Scientist: The target is the bacterial tautomerase YusQ: MPFVRISLPKKLSLVTKNNISEAIHQSLIAEFHIPSADYFHVIEELERHQIKYPESYLGVSHSEEIVYVQITAGQGRTVEQKRKLYHQIATKIAATTEILINNVIIVLLENNGLENWSFGNGEIQEPTHLKK

The starting minibinder is: GPEEFRRSIESRMSRPEDRELFRRFVEAMREHREKLKAEGNDEAVRQLEERMHKQAMFMLAQALARQ

A model of the two together, with the target as the first chain:
């Protein structure tokens, strides 16, 4: 169910872009317990002039290698779950790519109801909860 | 060795949240290294080790700037 938008420099390699997406997805599985099939990512490749950032903000320095991660997820996770998610995303990106950990900016938006999503056909779908 | 390098970096971080972030980074690096070794990609392993050092030193510099 989470929707992820990733805004990053176009010059990054395809491998780097894929590793960023995978790091986020695996972090969501591990910390937010989403089903592995719930993989809804948009990778926005941007030129230098299309990305704006403060060189220093709240004690964190940034550079043009910045990656913005916007996540829309269902509400109900705790502050601790969110901290763990941010830690996992940032450290997995730093471990699997050349992106420095300070350049990973994450914005989490919480959605308060299933009526706020439509996965196609212009309809509200109800999740399947029944298993045999 | 690598454990002594890790402990040296971590010991110089005064904030608990900086130390926790560093520990998570080290674990993520170990997991990725094992994956690359299992794939037989020796060049990627060498590149990873160089990146690990750069990332660790950068995380330390950020932590020291906050002290």
């Amino acid at each position: 169910m989470p929707f992820v938008r990733i805004s990053l420099p176009k010059k990054l390699s395809l491998v780097t872009k894929n590793n960023i997406s995978e790091a986020i997805h695996q972090s969501l599985i591990a910390e937010f317990h989403i089903p592995s099939a719930d993989y809804f990512h948009v990778i926005e490749e941007l030129e230098r002039h299309q990305i704006k950032y403060p060189e220093s903000y709240l004690g964190v320095s940034h550079s043009e290698e910045i990656v913005y991660v916007q996540i829309t997820a269902g509400q109900g996770r705790t502050v601790e779950q969110k901290r763990k998610l941010y830690h996992q995303i940032a450290t997995k990106i730093a471990a699997t790519t050349e992106i420095l950990i300070n350049n990973v900016i994450i914005v989490l938006l919480e959605n308060n109801g299933l009526e706020n999503w439509s996965f196609g056909n212009g309809e509200i779908q109800e999740p399947t909860h029944l298993k045999k | 060795g690598p454990e002594e390098f890790r402990r040296s970096i971590e010991s110089r971080m005064s904030r608990p949240e900086d130390r926790e972030l560093f520990r998570r980074f080290v674990e993520a690096m170990r997991e990725h290294r094992e994956k690359l070794k299992a794939e037989g990609n020796d060049e990627a392993v060498r590149q990873l080790e160089e990146r690990m050092h750069k990332q660790a030193m950068f995380m330390l510099a950020q932590a020291l700037a906050r002290q």

Colleague: Every structure and change in binding here is predicted, not measured.

Scientist: How does A28T+R51N alter the way the binder recognises the target?

Colleague: Predicted recognition worsens, so the starting design remains the current lead. Binder A28, in helix 2, rests against target T91 and K92, and binder R51, in helix 3, against target E98. The mutant can't be placed reliably, leaving the cause unclear.

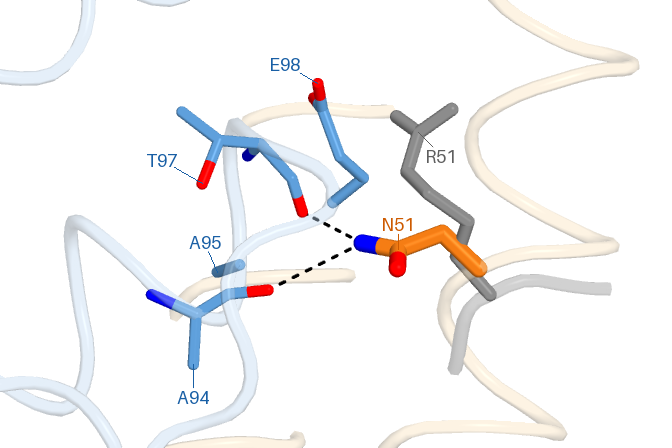
R51N near target A94, A95, T97 and E98, with the old side chain gray, the new one orange and target residues blue. Only one of the repeated predictions is pictured each time, with dashes for its possible hydrogen bonds; some don't hold up in repeat predictions, and the text doesn't count them.

Scientist: What happens to binding if we go with F58W?

Colleague: It's predicted to be roughly unchanged, so F58 stays. Both rings reach from helix 3 to target N102; tryptophan adds a hydrogen bond there without evident benefit.

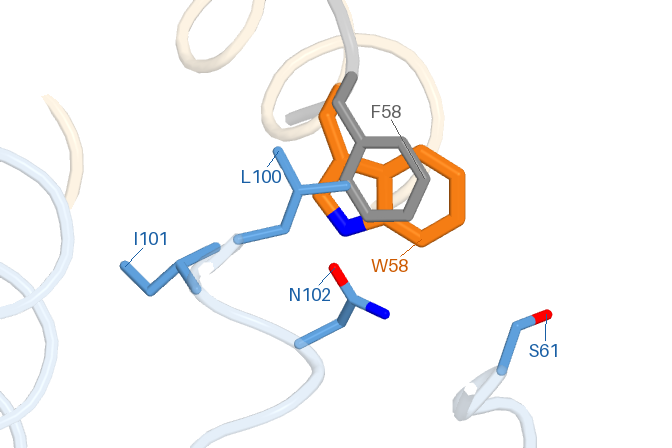
F58W near target S61, L100, I101 and N102.

Scientist: What's the verdict on R24Y+F58I?

Colleague: Favourable: predicted binding improves greatly, making this the current lead. In helix 2, R24 touched target H87 and T91 and hydrogen-bonded to Q88. Tyrosine lies against all three plus K84, so a broad ring may suit this helical surface. Binder position 58 shifts from target N102 to the hydrophobic L100. Either mutation could account for the gain.

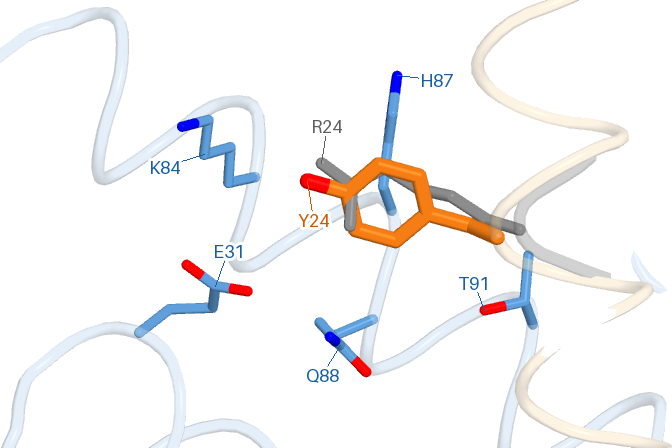
R24Y near target K84, H87, Q88 and T91.

Scientist: Weaker or stronger: the binder with R51Y?

Colleague: Much weaker, as modelled. In the current lead, R51 hydrogen-bonds to the target backbone at A95 and T97. Tyrosine still touches T97 but bonds to target E98 instead. Arginine probably suits the exposed carbonyls where the target helix ends.

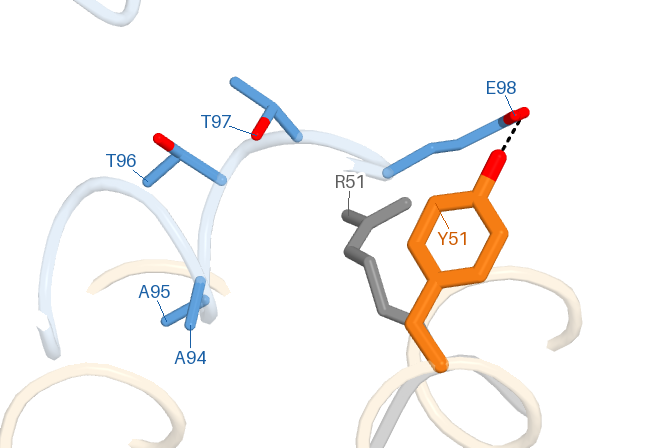
R51Y beside target residues A94 to E98.

Scientist: How does Q62E alter recognition?

Colleague: It's predicted to worsen. Q62, in helix 3, grazes target I101 and N102, whereas glutamate brushes G59 and S61. Binder Q55 also loses its hydrogen bond to the backbone of target I101, so the harm may be indirect.

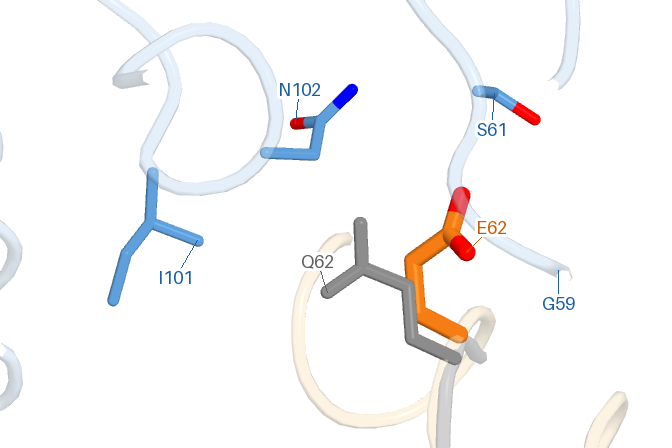
Q62E near target G59, S61, I101 and N102.

Scientist: What happens if we go with E20W+Q62T?

Colleague: Predicted binding gets much weaker. E20, in helix 2, forms a salt bridge with target R83 and leans on H87; neutral tryptophan only skims that patch. Binder T62 makes no lasting contact, and binder L21 loses target T91 and I101. The mutations' effects can't be separated.

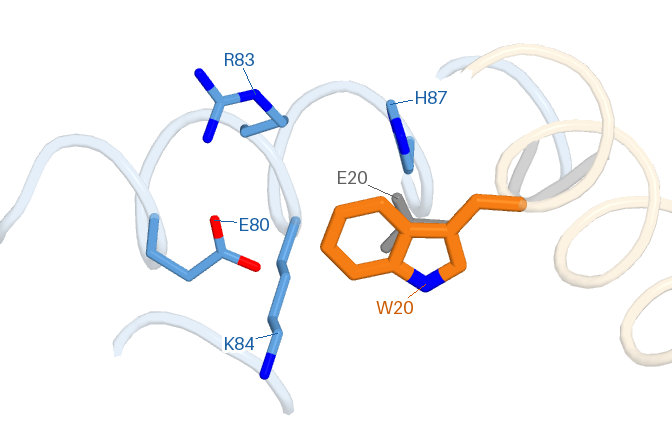
E20W near target E80, R83, K84 and H87.

Scientist: What's the verdict on Q55F+Q62K?

Colleague: Unfavourable, with far weaker computed binding. From helix 3, Q55 hydrogen-bonds to the target backbone at A94, I99 and I101. Phenylalanine lies against the same stretch but can't form those bonds, a plausible cost. Binder K62 gains a hydrogen bond to target N102, while binder F25 loses target A95.

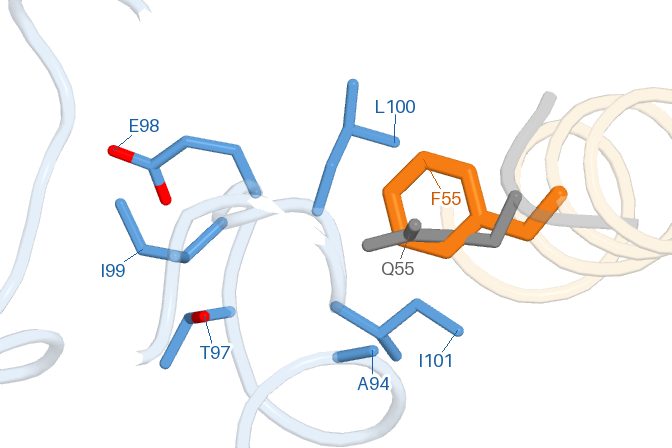
Q55F near target A94 and T97 to I101.

Scientist: Weaker or stronger with A28W+L48A?

Colleague: Much weaker in the prediction. A28 touches target K92; tryptophan adds Q88 and a hydrogen bond to T91. However, binder E31 loses its salt bridge to target K92, binder E20 leaves target H87, and binder R51 loses its bond to target A95. The bulk may push neighbours out of place, though L48A also removes a faint contact between helix 3 and A95.

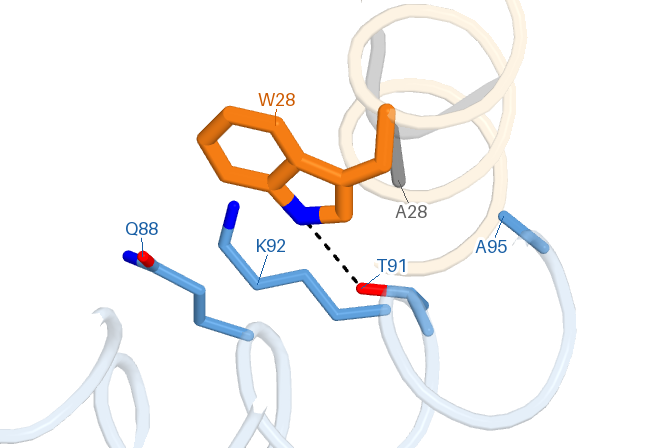
A28W near target Q88, T91, K92 and A95.

Scientist: How does L21E+Q62G affect recognition?

Colleague: Predicted recognition worsens sharply, with no dependable bound arrangement. L21, in helix 2, nestles against target H87, T91 and I101, where burying a charge could be costly. Glycine at 62 might also loosen binder helix 3.

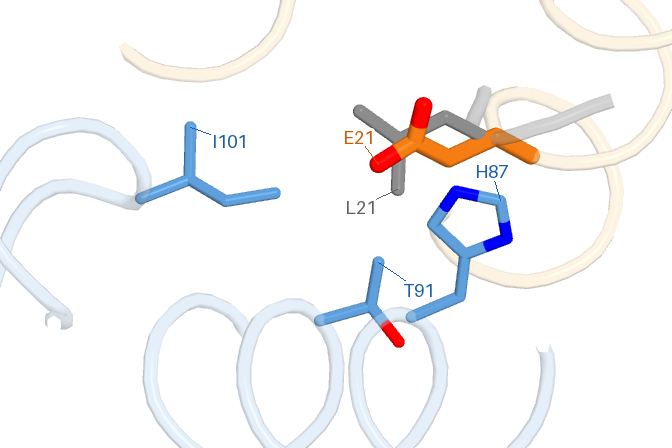
L21E near target H87, T91 and I101.

Scientist: What happens to binding with E20R+R51L?

Colleague: It's expected to get much weaker. Binder R20 keeps target H87 and forms a salt bridge with E80 instead of R83. Binder L51 touches target E98 without arginine's backbone bonds, and binder M29 loses target A95. That echoes R51Y, although either mutation could contribute.

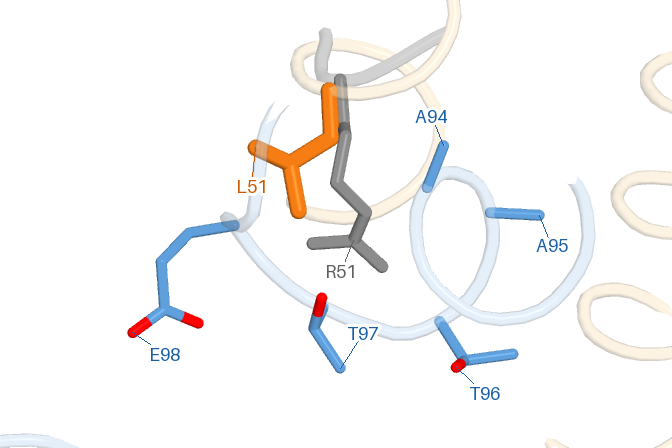
R51L beside target residues A94 to E98.

Scientist: What's the verdict on Q55N?

Colleague: Favourable: predicted binding improves, and this becomes the current lead. The shorter amide keeps target L100 and the backbone bond to I101, giving up those to A94 and I99. Binder I58 gains target I101 and N102, while binder L21 loses target T91 and I101. Perhaps helix 3 settles better against the target loop.

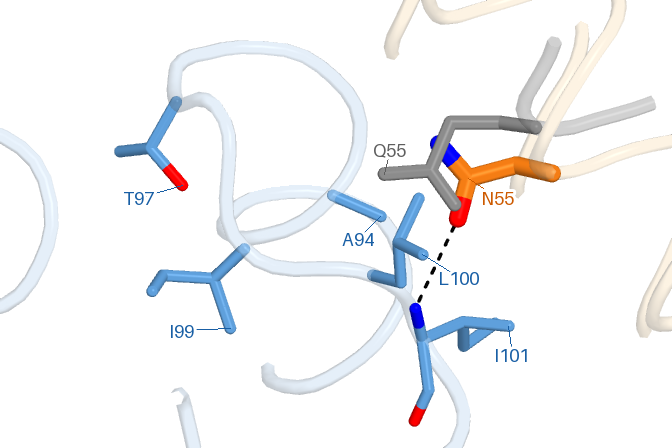
Q55N near target A94, I99, L100 and I101.

Scientist: Weaker or stronger: the binder with A28L+N55Y?

Colleague: Far weaker, by prediction, and without a trustworthy placement. A28 fits against target T91 and K92, and binder N55 bonds to the backbone of target I101. Both replacements are larger, so crowding is plausible at either site.

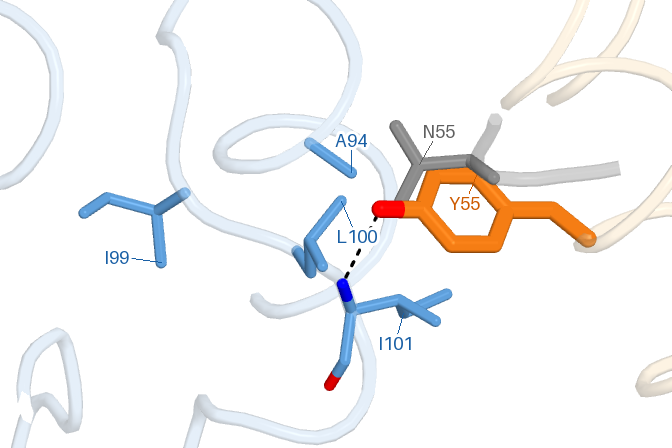
N55Y near target A94, I99, L100 and I101.

Scientist: How does F25I change recognition?

Colleague: Modelled recognition gets much worse, and the binder's position becomes uncertain. From helix 2, F25 spans target T91, A94 and A95. These small side chains seem to leave room for a ring that isoleucine can't replace.

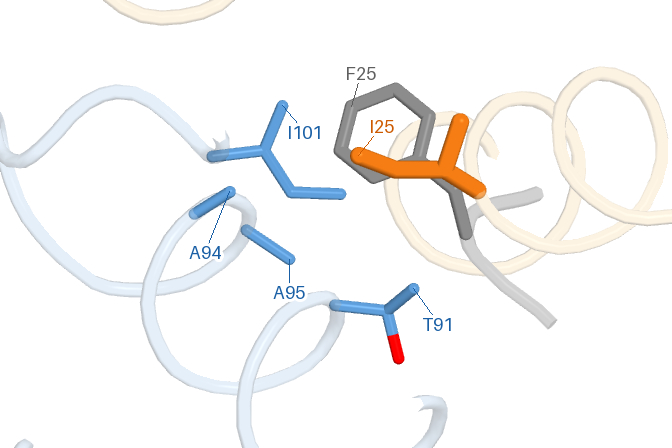
F25I near target T91, A94, A95 and I101.

Scientist: What happens if we go with M29V+M57R?

Colleague: Predicted binding improves, and both join the current lead. Valine, in helix 2, touches target A95 as methionine did, while position 57, in helix 3, has no stable target contact before or after. The contacts don't explain the gain.

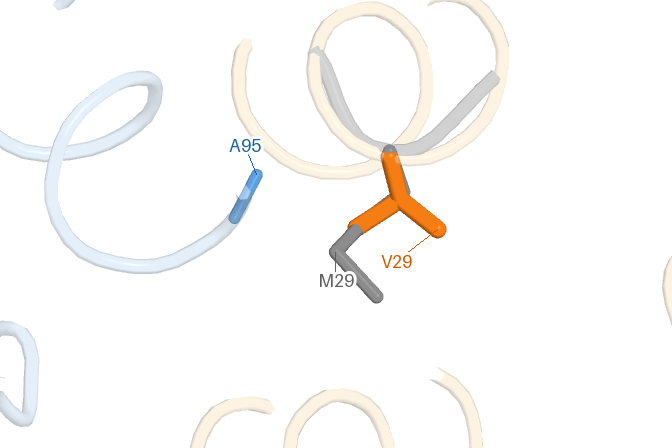
M29V beside target A95.

Scientist: What's the verdict on H32E?

Colleague: Neutral. Computed binding is about the same, so H32 stays. Either side chain reaches from helix 2 to target T96, suggesting some tolerance, although binder E20 loses its salt bridge to target R83.

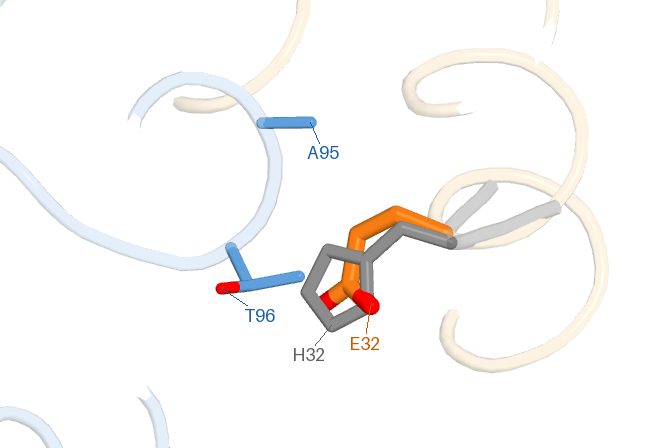
H32E near target A95 and T96.

Scientist: Weaker or stronger with F25I+V29M?

Colleague: Weaker, as predicted. Isoleucine keeps target T91 but loses A94 and A95, again suggesting that the ring's reach matters. The restored methionine still meets A95, and binder K54 loses target L100.

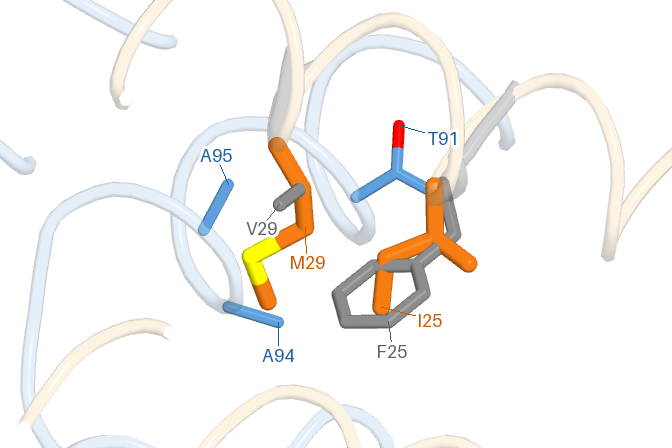
F25I+V29M near target T91, A94 and A95.

Scientist: How does V29L+N55D alter recognition?

Colleague: It's predicted to worsen greatly, which the contacts don't explain. Leucine still meets target A95, and aspartate keeps L100 and the backbone bond to I101, also resting against that residue. A charge beside this hydrophobic loop may be costly, but leucine could share the blame.

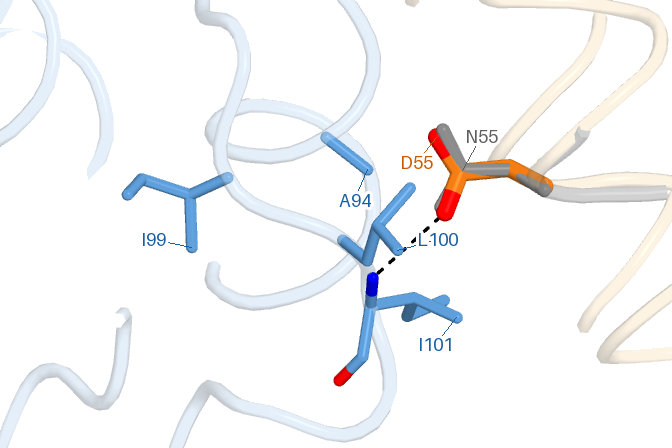
N55D near target A94, I99, L100 and I101.

Scientist: What happens to binding with N55W+I58M?

Colleague: It gets much weaker in the prediction. Tryptophan bonds to the target backbone at A94 instead of I101, and methionine keeps target L100 but loses N102. Binder L21 regains target I101, but binder K54 loses L100 and binder Q62 loses its backbone bond to target G59. The large ring may displace helix 3, though its effect isn't isolated.

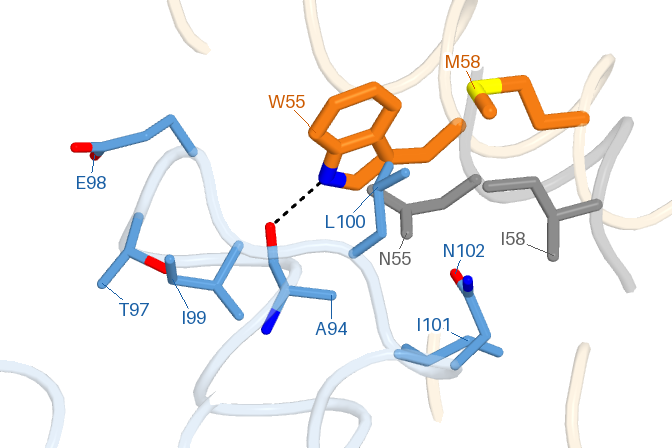
N55W+I58M near target A94 and T97 to N102.

Scientist: Which design is best overall?

Colleague: The one carrying R24Y+M29V+Q55N+M57R+F58I, with a confidently modelled interface and far better predicted binding than the start: GPEEFRRSIESRMSRPEDRELFRYFVEAVREHREKLKAEGNDEAVRQLEERMHKNARIMLAQALARQ

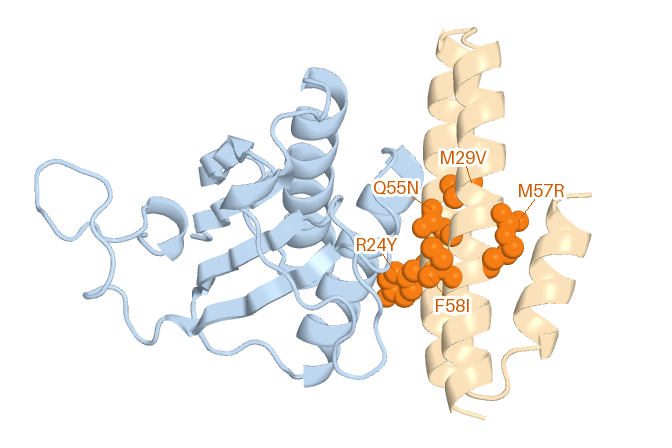
The final complex, with the target pale blue, the binder pale orange and side chains that differ from the start as orange spheres.

Scientist: So what does this target want from a binder?

Colleague: Along the target helix from K84 to A95, the predictions favour aromatic rings at binder positions 24 and 25, a small residue at 28 and a compact hydrophobic one at 29. On either side, binder E20 and E31 form salt bridges with target R83 and K92.

At the adjoining loop, they favour hydrogen bonds to the target backbone: arginine at binder 51 for A95 and T97, and a short, neutral amide at 55 for I101. Hydrophobic binder I58 and M59 cover target L100 and I101. The gains with Y24 and I58, and with V29 and R57, were seen only as pairs.

The predictions argue against giving up binder F25 or R51, or placing glutamate at 62. Less certainly, since the evidence comes from double mutants, they disfavour charge at 21 or 55 and bulk at 28 or 55.